Designing a minibinder against a Leuconostoc DUF4325 protein

The target is a DUF4325 domain-containing protein from Leuconostoc.

Target sequence: MIVYVHDIVEDSFSPIFGKLLWQEVEKNGNVVRESEITLDFYGIDGFTTLFFNAMFIEIKEKYAKEQALKIIDKIIIKNIGDNDVKTFYRSQRGIKSKIDPENV

Starting binder sequence: SEELLRKIASALEALEQSDPEDAIDDSKKLIDRLRKMYDSLDEDERRSVNTIISELRFIIKEAREEAESQ

Predicted structure:
Amino acid sequence: MIVYVHDIVEDSFSPIFGKLLWQEVEKNGNVVRESEITLDFYGIDGFTTLFFNAMFIEIKEKYAKEQALKIIDKIIIKNIGDNDVKTFYRSQRGIKSKIDPENV
Amino acid sequence: SEELLRKIASALEALEQSDPEDAIDDSKKLIDRLRKMYDSLDEDERRSVNTIISELRFIIKEAREEAESQ
Repeated sequence: MIVYVHDIVEDSFSPIFGKLLWQEVEKNGNVVRESEITLDFYGIDGFTTLFFNAMFIEIKEKYAKEQALKIIDKIIIKNIGDNDVKTFYRSQRGIKSKIDPENV
Repeated sequence: SEELLRKIASALEALEQSDPEDAIDDSKKLIDRLRKMYDSLDEDERRSVNTIISELRFIIKEAREEAESQ
């Protein structure tokens, strides 16, 4: 499935919109059954870790450990600026560590 | 614009609770956004932006000092 981020969120920095983005993804389709979840960032930039952390926390809180990690690995980002790419993957790494803290 | 500025001001508290590296990176992005919109704002909004930028710079300074102390 493909989700157009700019159609959903009012800004790129507020945690409430990171949370809203994931809620709209779940309304768009069955994230457990989807093979890929594409987030298209065309037309919007300046994303914070506050935003992406809030999005990833929704996944961590709703799904069991293995399912949450599988869902996160299905997320494909498109049309995203270089500075926002780094912020996204930093937030992704951070949430994965919280979901699976047994990585030593 | 006033709504947007209020949202950015609300983010300041969350930034103070963030990891130092996150707080620095996020604060820089918010400063950059505020600077880009500055010329389109009225005088009252510009004063609010100047205050918010000062607070974001203070957050960056405190986060850098915390990182150096470890």

Nothing here was measured in a lab; all structures and effects on binding are computed predictions.

Problem: How does the starting binder fare with I8->E + D25->K + K29->R?

Solution: The variant is predicted to bind far worse, with no reliable pose. Originally, I8 rests on target F13, D25 pairs with target R90, and K29 reaches target F47, D84 and T87. Burying a charge or facing an arginine with lysine could each be costly, but their effects cannot be separated.

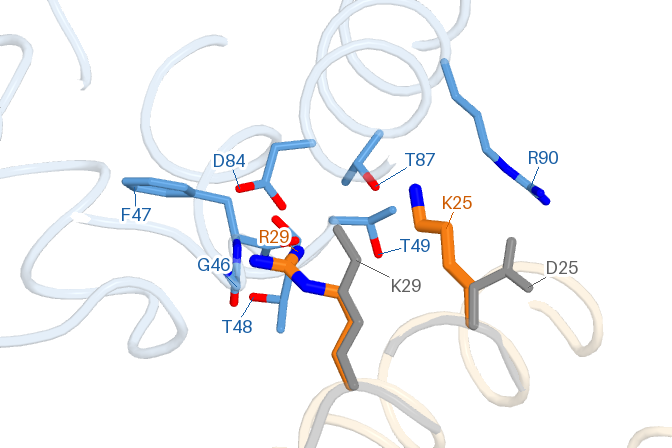
K29->R and D25->K overlaid on the earlier pose near target F47, D84 and R90, with old side chains gray, new ones orange and target residues blue. These views use one predicted model apiece and draw its polar contacts as dashes; the text follows the consensus of the predictions, so the two can differ.

Problem: What comes of K7->F + D26->Q + L30->Q?

Solution: Predicted binding is severely impaired, and the pose is again uncertain. The changes replace K7, which forms salt bridges with target E10 and D11; D26, which hydrogen-bonds to the target backbone at T49 and L50; and L30, which lies against target F13. Any of these losses could matter.

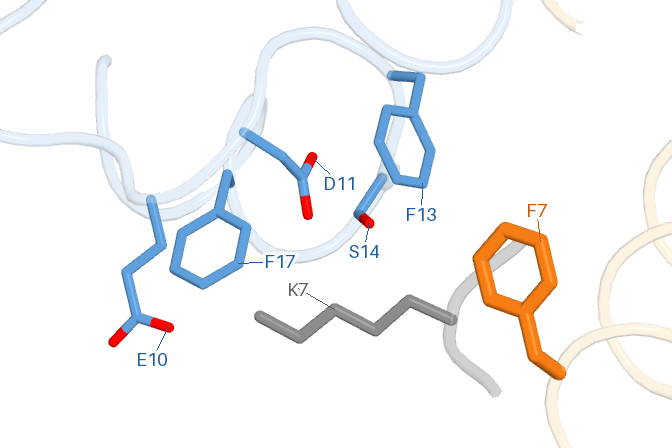
K7->F overlaid on the earlier pose near target E10, D11 and F13.

Problem: What does I8->A do alone, in the first helix?

Solution: It is predicted to be very damaging. Isoleucine packs against target F13, whereas alanine only grazes it. In this binder, the smaller side chain probably leaves the aromatic ring poorly covered.

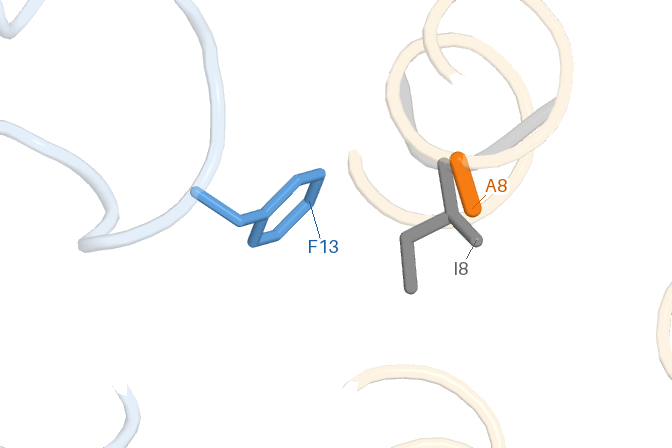
I8->A beside target F13.

Problem: And L30->P, in the second helix?

Solution: Modelled binding is much worse, and no dependable pose emerges. Proline lacks the backbone NH that a helix needs, so it may distort the helix as well as remove the leucine that meets target F13.

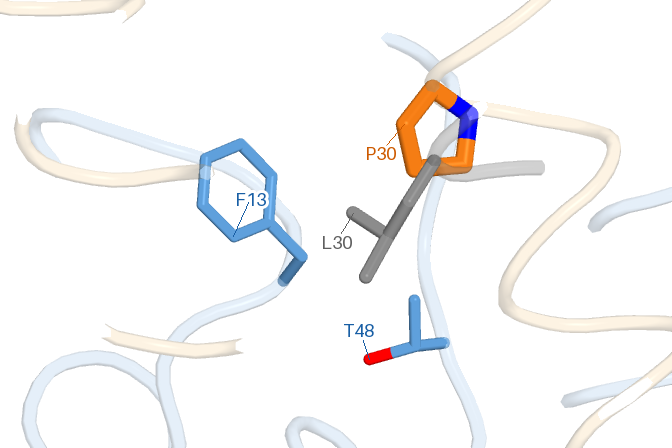
L30->P near target F13 and T48.

Problem: How does K7->R, in the first helix, compare?

Solution: This change is predicted to improve binding, and the variant becomes the current lead. Arginine keeps the salt bridges to target E10 and D11 and the contact with F13, and also reaches target F17. Its broad, flat charged group plausibly suits a site where acids sit beside aromatic rings.

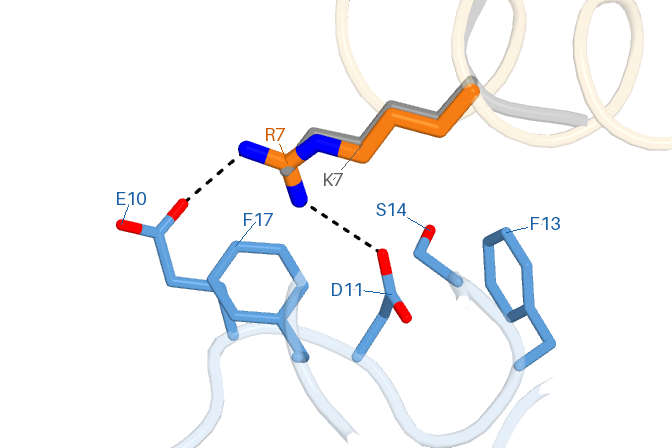
K7->R among target E10, D11, F13 and F17.

Problem: What happens with R7->F + L15->I + R33->L?

Solution: The combination is predicted to impair binding greatly. Binder F7 touches target F13 and I16 but forms no salt bridges. L33 keeps target F13 while giving up hydrogen bonds to S12 and the D45 backbone, and I15 still meets target L50. The lost polar contacts are the likeliest cause.

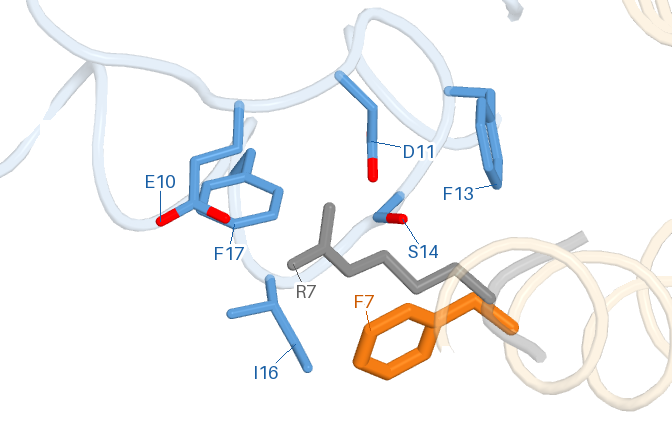
R7->F near target E10, D11, F13 and I16.

Problem: What is the effect of I8->A + A14->L + S18->L?

Solution: Together they are predicted to be advantageous, and this variant takes over as the current lead, with R7 retained. L14 adds target P15 to its contact with L50. In the binder's loop, where serine hardly reached target L50, L18 packs against both T49 and L50.

The leucines probably cover this nonpolar patch better, though neither is tested alone. A8 now packs against target F13, so the earlier cost of alanine evidently depends on the surrounding sequence.

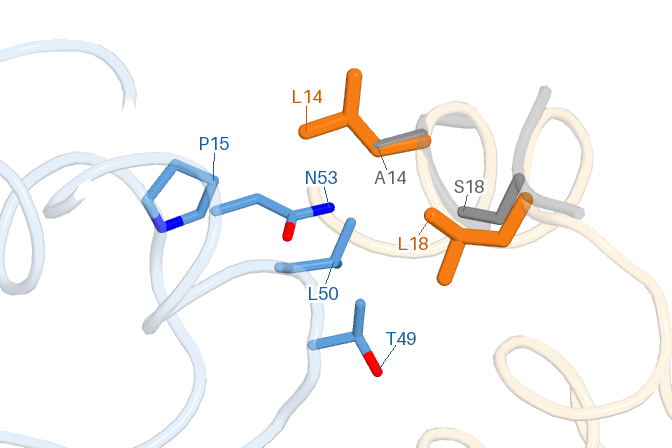
A14->L and S18->L around target P15, T49 and L50.

Problem: Does K36->R, in the second helix, make a difference?

Solution: It is predicted to be tolerated, with no clear gain, so K36 stays. Lysine has no lasting target contact, while arginine forms a salt bridge with target D45. A charge pair at the edge of an interface may be worth little because water competes for both partners.

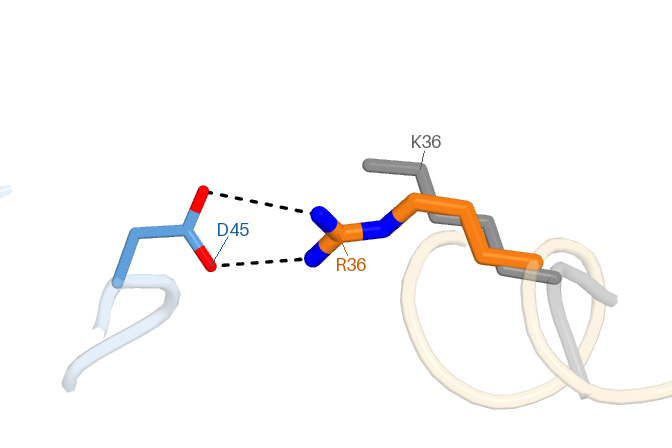
R36 replacing K36 beside target D45.

Problem: Where does R7->M + L18->Y + D25->E lead?

Solution: It yields a variant predicted to bind much worse. M7 keeps target F13 but loses the salt bridges, Y18 finds no steady partner, and E25 scarcely reaches target R90. The pose shifts: binder R6 picks up target D11 and F17, while L4 and A8 leave target F13 and L14 leaves P15. The substitute contacts apparently do not compensate.

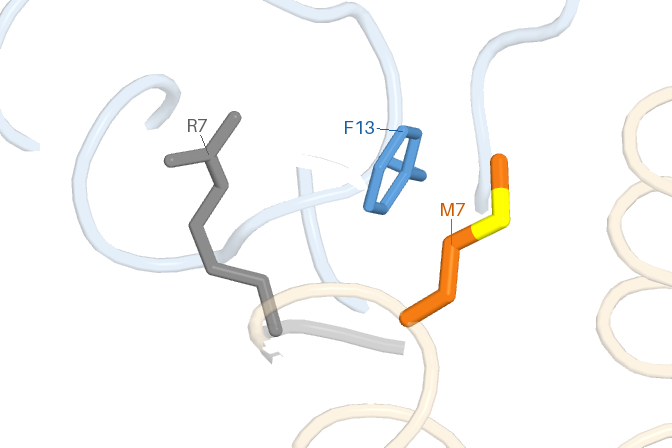
R7->M beside target F13, with the old binder overlaid on the new pose.

Problem: What if R7->K is made in the current lead?

Solution: Binding is predicted to suffer badly. Lysine still touches target F13 and F17 and pairs with E10, but the bridge to D11 is gone. With arginine ahead in both direct comparisons, side-chain shape seems to matter here as well as charge.

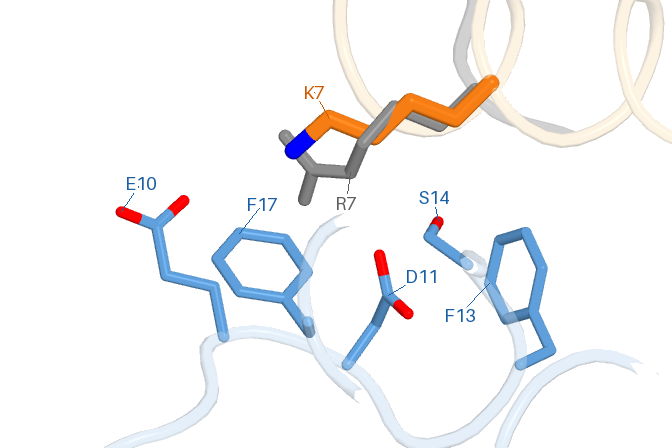
R7->K among target E10, D11, F13 and F17.

Problem: How about the same swap in the second helix, R33->K?

Solution: Predicted binding is essentially unchanged, and R33 is kept. Lysine preserves the hydrogen bonds to target S12 and the D45 backbone, still lies against F13, and adds G46. Either long, positively charged donor appears to serve.

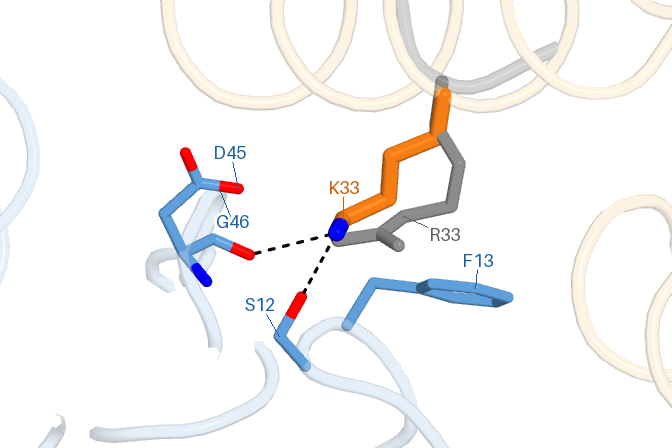
R33->K near target S12, F13, D45 and G46.

Problem: What results from R7->K + A8->W + L18->Y?

Solution: The variant is predicted to bind far worse and cannot be placed with confidence. R7->K is already costly alone. Tryptophan may also crowd target F13, and tyrosine may fit poorly at target T49 and L50, but without a pose these are guesses.

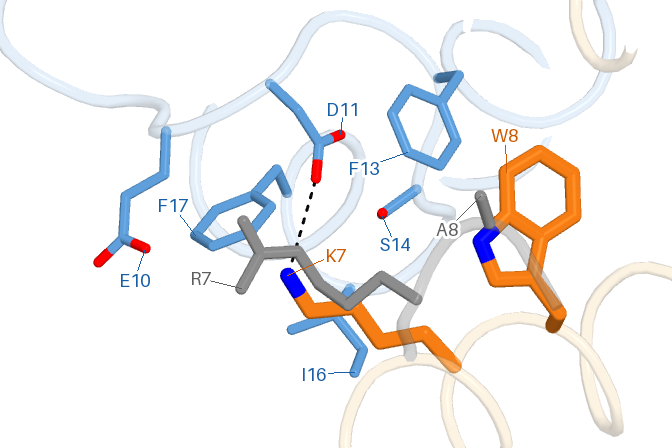
R7->K and A8->W near target E10, D11, F13 and F17.

Problem: How does L18->V + D22->L + R33->K turn out?

Solution: This set is predicted to be strongly damaging. The shorter V18 only brushes target L50. L22 touches target T49 and R90 but cannot form aspartate's salt bridge, and binder E21 loses R90 too. K33 gains a salt bridge to target D45 and is tolerated alone, so suspicion falls on the other two changes.

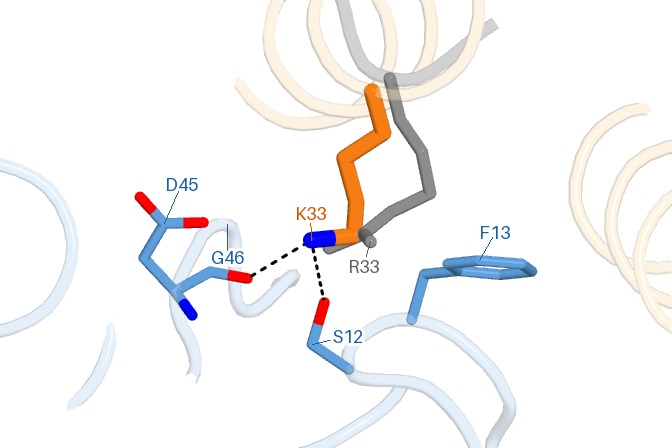
R33->K beside target S12, F13 and D45.

Problem: What does L30->I do?

Solution: Modelled binding stays about level, and the current lead keeps L30. Isoleucine also packs against target F13. Nearby, binder R7 and R33 lose that ring, R7 picks up target S14, and E21 stops packing against target R90. A similarly sized aliphatic residue seems sufficient despite these adjustments.

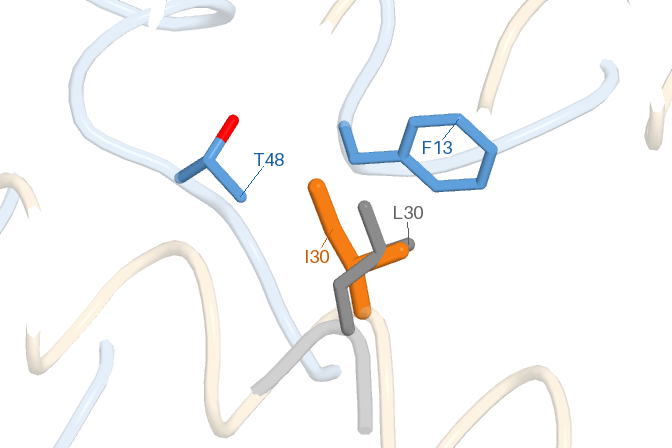
L30->I near target F13 and T48.

Problem: What follows from A11->V + L14->Y + L30->F?

Solution: A large drop in binding is predicted. V11 gains packing against target P15 and L50, but Y14 keeps only L50. F30 still meets target F13, while binder K29 no longer packs against target F47. The larger side chains may disturb the fit, though no single one can be blamed.

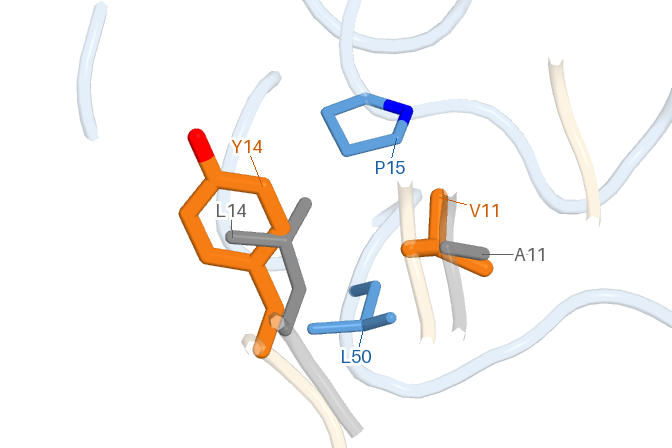
L14->Y and A11->V beside target P15 and L50.

Problem: How does the binder respond to L4->H + R7->D + R33->Q?

Solution: It is predicted to bind much worse. D7 puts a negative charge close to target D11, probably turning attraction into repulsion. H4 trades packing on target F13 for a hydrogen bond to the E10 backbone. Q33 keeps target S12 and F13, and bonds to the backbone of G46 instead of D45.

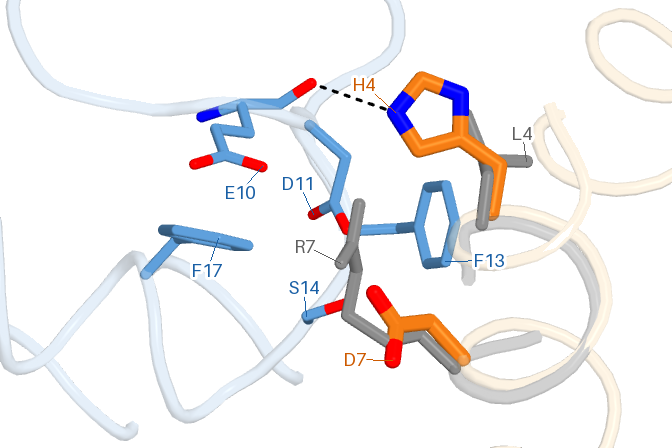
R7->D and L4->H near target E10, D11 and F13.

Problem: What about E21->I, early in the second helix?

Solution: The change is predicted to be tolerated without improving binding, so E21 remains. Isoleucine touches target R90 without a salt bridge, and binder L18 slips off target T49. With binder D22 and D25 available to pair with R90, this glutamate is probably dispensable.

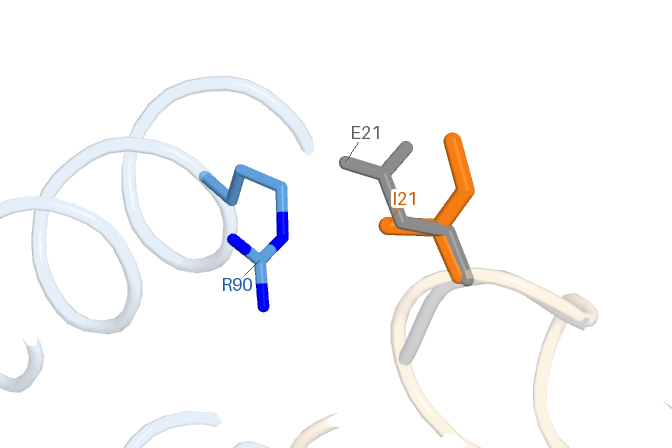
E21->I beside target R90.

Problem: What is the outcome of L18->F, in the loop?

Solution: It is predicted to impair binding sharply. Phenylalanine touches target T49 and L50 just as leucine does, but binder L14 loses target P15. The rigid ring may displace its neighbor, though the contacts only partly explain so large an effect.

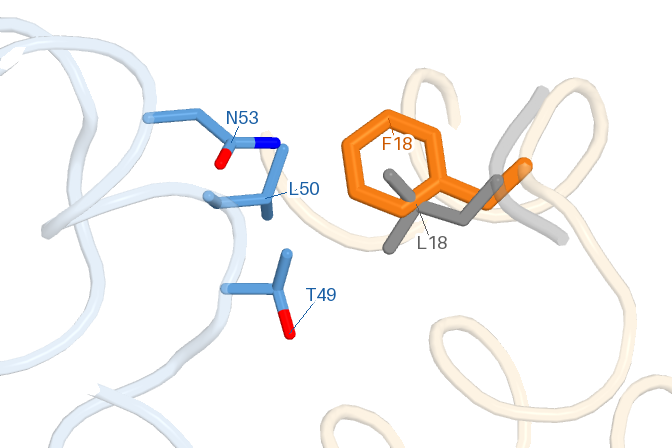
L18->F near target T49, L50 and N53.

The best design overall carries K7->R + I8->A + A14->L + S18->L. It is predicted to bind far better than the starting binder, with a confidently modelled interface.

Final binder sequence: SEELLRRAASALELLEQLDPEDAIDDSKKLIDRLRKMYDSLDEDERRSVNTIISELRFIIKEAREEAESQ

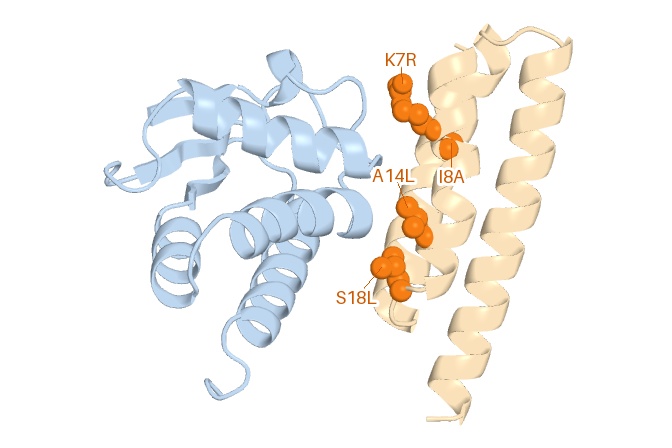
The final complex, with the target pale blue, the binder pale orange and the changed side chains as orange spheres.

The predictions favor a binder that covers two nonpolar patches on this target. Target F13 is surrounded by binder L4, A8 and L30, with isoleucine also acceptable at 30. The patch at target P15, T49 and L50 is covered by binder L14, L15 and L18. Aliphatic side chains suit both sites, and every variant with an aromatic at binder position 8, 14, 18 or 30 is predicted to bind worse, although only F18 is tested alone.

Among polar positions, the clearest preference is arginine at binder position 7, facing target E10, D11 and F17. Position 33 accepts arginine or lysine, while 21 and 36 tolerate the changes tried. The models also favor keeping binder D22 and D25 against target R90, D26 at the target's T49 and L50 backbone, and K29 near target D84, though these are only changed in combinations. Avoid proline at 30, an acid at 7, and swapping charged or hydrogen-bonding anchors for purely nonpolar contact.